Q: The target is vinculin from Chloroflexota, possibly a single domain of it: MSRLIPAAERIVRARELIQKARDLPVPAGAGKYDLTYIAQVKDLLQQARDMVKFISYQPSASAEMKNEVKKIFAEADQANQEILH

The starting design is a 94-residue minibinder: MSIKELAKELKGKVNEEAGDLFVEIAELLPEYEKSLKQAIKYILMIHSNPNAYSKRLREAILDFLEYLEKKSSPKEAKKVRKLKKLVKKIFKQQ

Where do they meet?

A: The site centers on a target loop carrying Lys32, Tyr33 and Asp34 and the helical stretch from Leu35 to Gln46, with Leu84 and His85 nearby. The binder faces it mainly with helices 3 and 4. All structures and outcomes here come from computer models, not from measurements.

Q: What does the first step, Arg56Thr + Ala60Lys, do?

A: Predicted binding is weaker, so the starting design stays. On binder helix 4, Arg56 lies against target Lys42, Asp43 and Gln46, and Ala60 against target Ile38 and Ala39. The variant has no reliable placement, and neither substitution can be blamed alone.

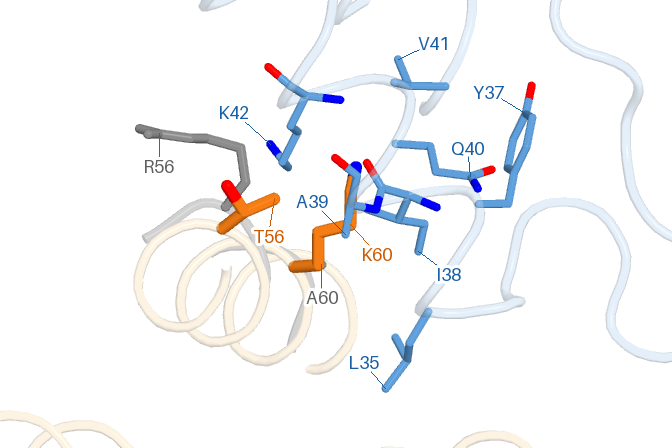
Arg56Thr + Ala60Lys overlaid on the earlier pose near target Ile38, Ala39 and Lys42, with old side chains gray, new ones orange and target residues blue. The close-ups each come from a single predicted structure, whose polar contacts are dashed; the description keeps to bonds found in a majority of the models.

Q: And Tyr67Arg?

A: Predicted binding is far stronger, making this the running best. On helix 4, the tyrosine touches and hydrogen-bonds to target Tyr33. Arginine still touches Tyr33, reaches target Leu84 and His85, and hydrogen-bonds to the backbones of Lys32 and Leu84. Its length and multiple donors probably let it bridge both parts of the site.

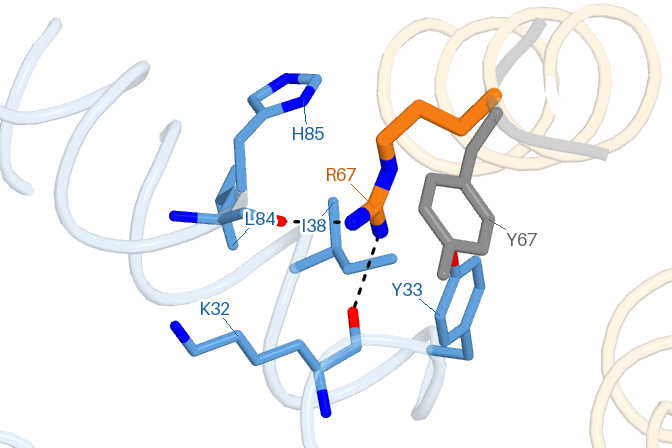
Tyr67Arg with target Lys32, Tyr33, Leu84 and His85.

Q: How does Ser35Leu + Ile61Asp fare?

A: It scores far below the running best, with no dependable pose. Binder Ser35, on helix 3, hydrogen-bonds to the backbone of target Tyr33, while binder Ile61 grazes target Leu35. Losing that bond or putting a charge beside leucine could each be costly.

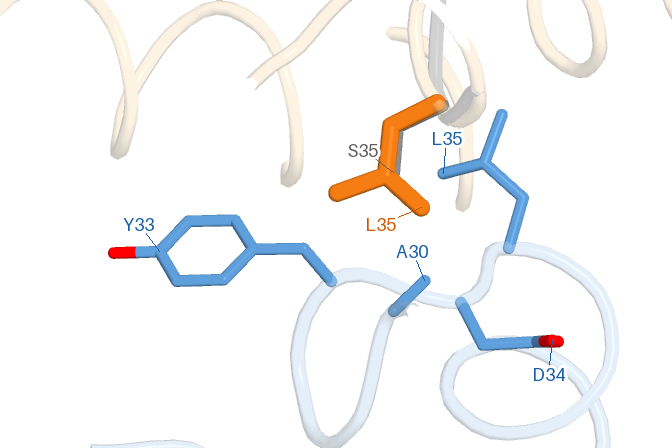
Ser35Leu overlaid on the earlier pose near target Tyr33, Asp34 and Leu35.

Q: What about Ser73Asp?

A: Predicted binding is about the same, and the substitution is not kept. Neither residue at this binder loop position holds a lasting target contact, though binder Ser35 stops packing against target Tyr33.

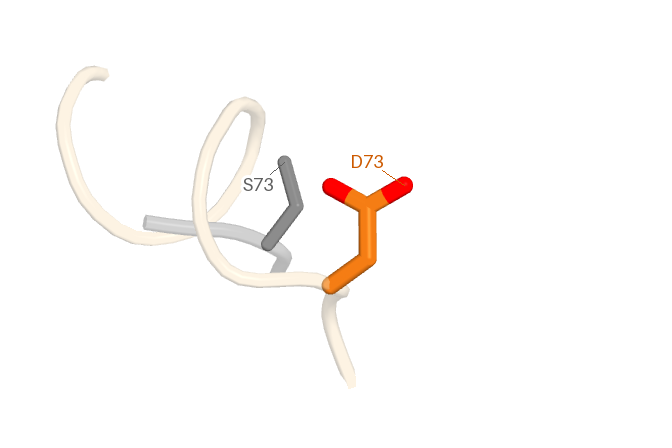
Ser73Asp, with no target residue close enough to draw.

Q: What happens with Tyr32Phe + Ala60Phe?

A: The modelled interface deteriorates sharply, leaving the pose uncertain. Binder loop residue Tyr32 normally rests on target Tyr33, and binder Ala60 sits against the target helix. A ring replacing that methyl group may not fit, but this step does not separate the substitutions.

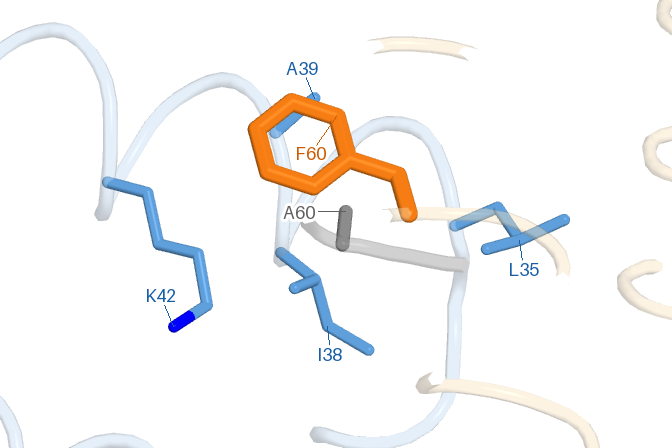
Ala60Phe with target Leu35, Ile38, Ala39 and Lys42.

Q: And Asp63Gln?

A: It is predicted to destabilize the complex greatly, and no trustworthy pose emerges. Asp63, on binder helix 4, forms a salt bridge with target Lys42. Neutral glutamine cannot replace that charge pairing, which likely contributes.

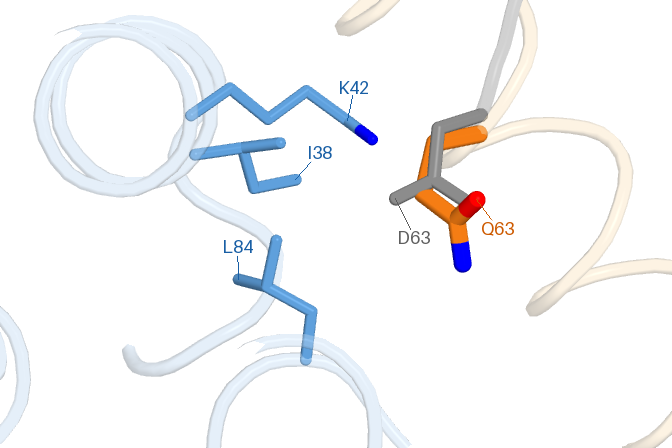
Asp63Gln with target Ile38, Lys42 and Leu84.

Q: What does Ala39Tyr do?

A: Predicted binding is far weaker. The binder's Ala39, on helix 3, only brushes target Leu35, and the variant cannot be placed reliably. There may be too little room for an aromatic ring.

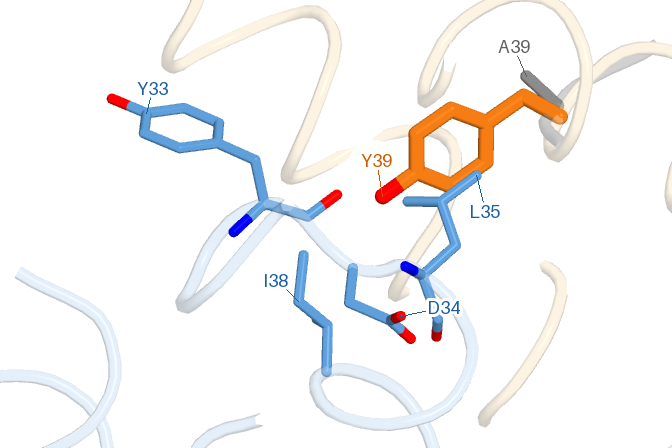
Ala39Tyr overlaid on the earlier pose near target Tyr33, Leu35 and Ile38.

Q: How about Leu57Lys?

A: The modelled interface improves, and Lys57 joins Arg67 in the running best. The leucine, on helix 4, skims target Ala39, whereas lysine has no consistent target contact. The benefit may be indirect: binder Tyr42 gains a hydrogen bond to the backbone of target Leu35, and binder Glu59 meets target Lys42, although binder Ser35 loses its packing against target Tyr33.

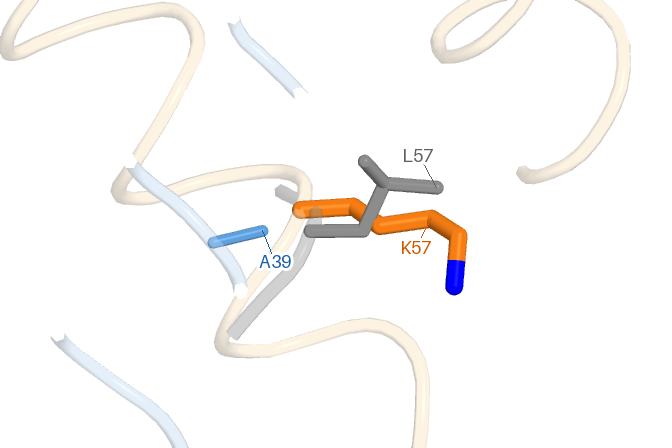
Leu57Lys with target Ala39.

Q: What comes of Tyr42Phe + Ile61Val?

A: The pair is predicted to stabilize the complex, and both are carried forward. On helix 3, Phe42 gives up the tyrosine's backbone hydrogen bond but stays against target Leu35. On helix 4, Val61 now packs against that same leucine, which isoleucine hardly reaches. A snugger hydrophobic fit is plausible, though neither substitution can take the credit alone.

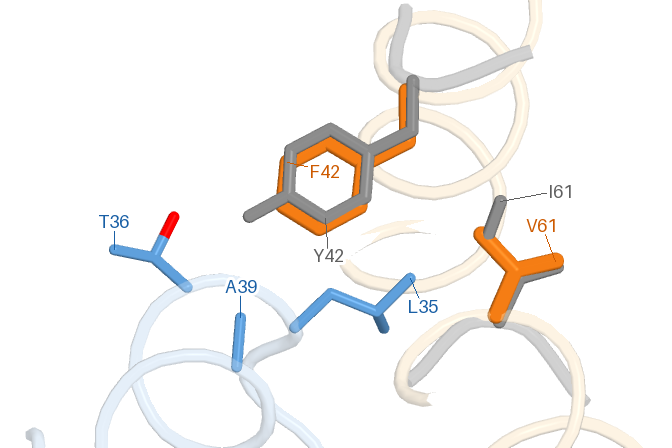
Tyr42Phe + Ile61Val with target Leu35, Thr36 and Ala39.

Q: And Arg56Gln?

A: It scores about level with the running best, so arginine stays. Glutamine keeps contact with target Lys42 and Asp43 but loses Gln46, while binder Phe42 picks up target Ala39. A positive charge seems dispensable here.

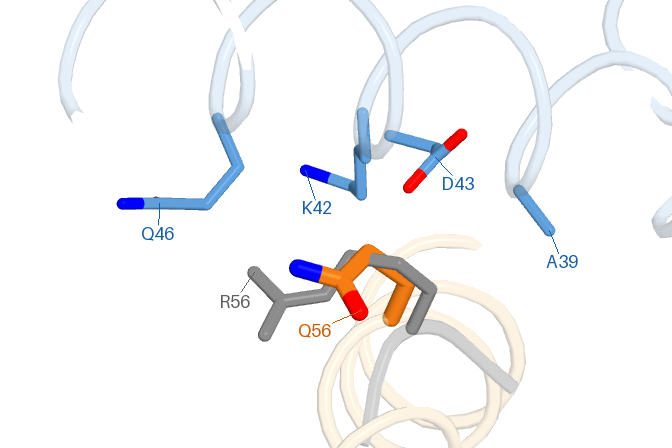
Arg56Gln with target Lys42, Asp43 and Gln46.

Q: How does Gln38Leu fare?

A: Predicted binding is much weaker. Gln38, on binder helix 3, lies against target Asp34 and Leu35, hydrogen-bonding to the former and to the latter's backbone. Leucine touches target Leu35 and Thr36 but makes neither bond. Among other shifts, binder Ser35 moves its backbone bond from target Tyr33 to Leu35, and binder Arg56 gains a salt bridge to target Asp43, apparently without compensating.

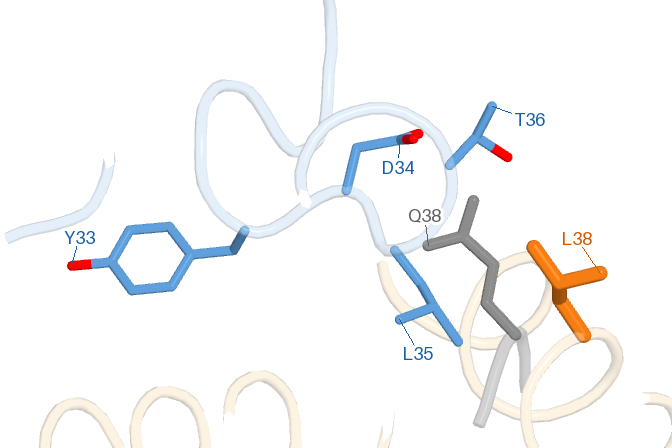
Gln38Leu with target Asp34, Leu35 and Thr36.

Q: What about Arg67Val?

A: It scores below the running best. Valine still touches target Tyr33 and His85, but cannot make arginine's hydrogen bonds to the Lys32 and Leu84 backbones, the likely cost. Binder Lys71 also comes near the like charge of target Lys32.

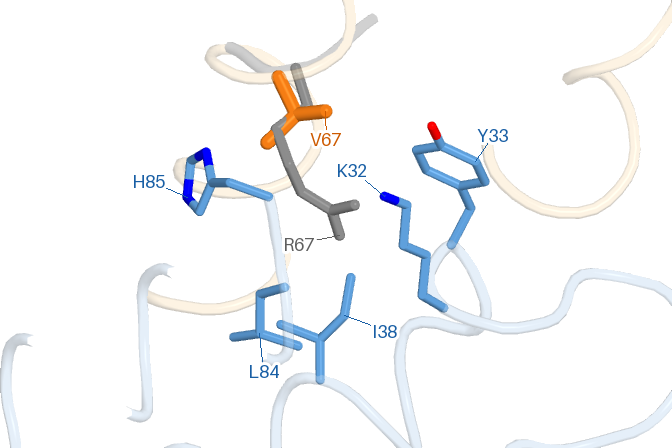
Arg67Val with target Lys32, Tyr33, Leu84 and His85.

Q: What does Gln38Met do?

A: The modelled interface deteriorates. Methionine retains contact with target Leu35 but loses Asp34 and both hydrogen bonds. Together with the leucine result, this suggests that the position needs glutamine's polar amide.

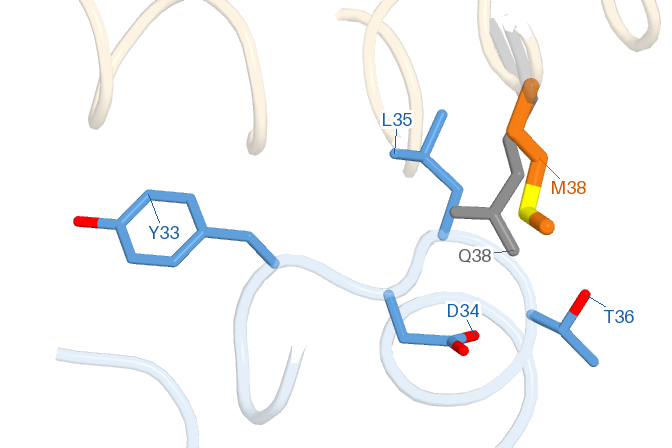
Gln38Met with target Asp34 and Leu35.

Q: And Ala60Met + Arg67Tyr?

A: This pair scores far below the running best and lacks a credible pose. It enlarges the side chain facing target Ile38 and Ala39, and removes the arginine linking target Lys32 and Leu84. Both could contribute.

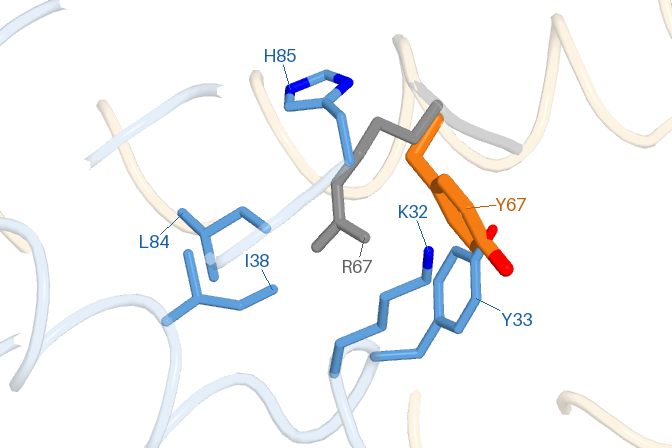
Arg67Tyr overlaid on the earlier pose near target Lys32, Tyr33 and Leu84.

Q: What happens with Glu59Ile?

A: It is predicted to destabilize the complex. Both side chains, on helix 4, touch target Lys42, but only glutamate complements its charge, which may explain the difference. Binder Arg56 also trades its contacts with target Lys42 and Gln46 for a salt bridge to Asp43.

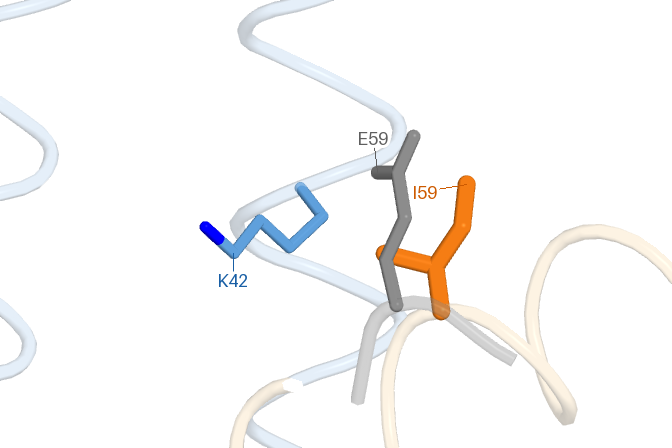
Glu59Ile with target Lys42.

Q: How about Asp63Ser?

A: Predicted binding is weaker. Aspartate packs against target Ile38 and Lys42, while serine scarcely reaches them and forms no salt bridge. Both neutral replacements point to the charge mattering, though the contacts do not explain why glutamine costs more.

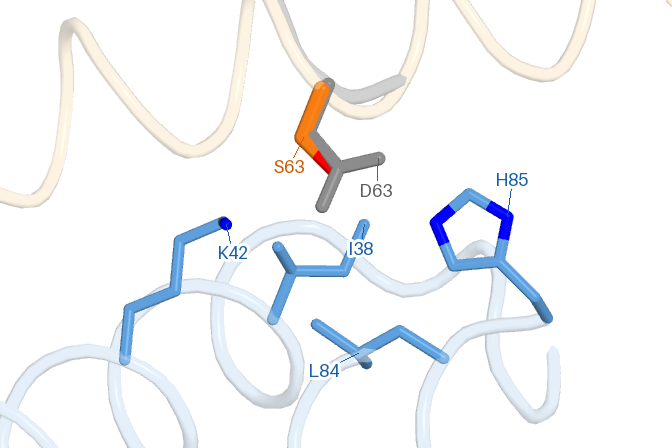
Asp63Ser with target Ile38 and Lys42.

Q: What comes of Tyr32Met?

A: The modelled interface is essentially unchanged, and tyrosine stays. Methionine rests on target Tyr33 just as the tyrosine does, so this loop contact seems not to require a ring.

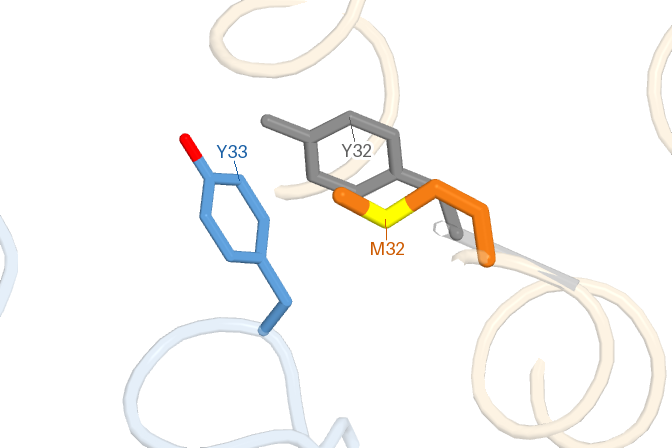
Tyr32Met with target Tyr33.

Q: And Ala60Leu?

A: Predicted binding is far weaker, with no reliable pose. Here position 60 changes alone, suggesting that alanine sits too close to target Ile38 and Ala39 to allow extra bulk. That also fits the paired steps placing lysine, phenylalanine or methionine there.

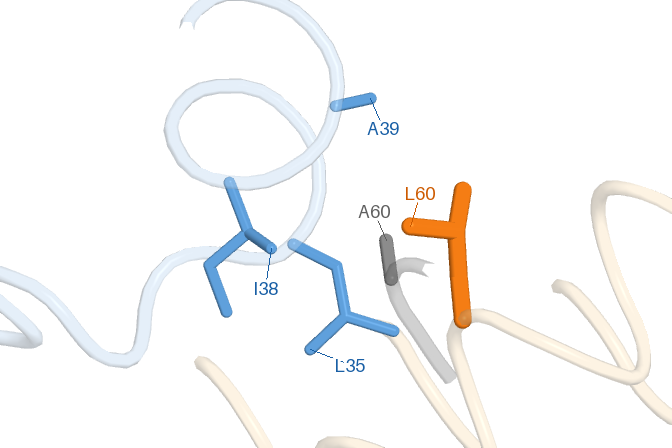
Ala60Leu with target Leu35, Ile38 and Ala39.

Q: Which design is best overall?

A: The one carrying Tyr42Phe + Leu57Lys + Ile61Val + Tyr67Arg, which scores far above the start and has a confidently predicted interface: MSIKELAKELKGKVNEEAGDLFVEIAELLPEYEKSLKQAIKFILMIHSNPNAYSKRKREAVLDFLERLEKKSSPKEAKKVRKLKKLVKKIFKQQ

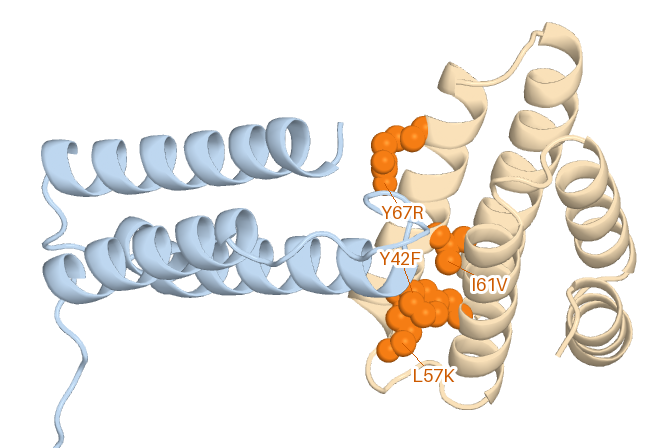
The final complex, with the target pale blue, the binder pale orange and side chains that differ from the start as orange spheres.

Q: What does this target want from a binder?

A: The predictions favor a hydrophobic center framed by specific polar contacts. Binder Phe42, Val61 and Phe64 gather around target Leu35, and Phe64 also meets target Tyr33. Around them, the models prefer arginine at 67 for the target's Lys32 and Leu84 backbones, glutamine at 38 for target Asp34 and the Leu35 backbone, and acidic residues at 59 and 63 for target Lys42. Lysine is favored over leucine at 57, perhaps indirectly, and binder Ser35 retains its bond to the target Tyr33 backbone.

Binder positions 32, 56 and 73 appear to tolerate some change. The predictions argue against bulk in place of binder Ala39 or Ala60, against neutralizing the acids facing target Lys42, and against trading the hydrogen bonds at binder positions 38 and 67 for hydrophobic contact alone.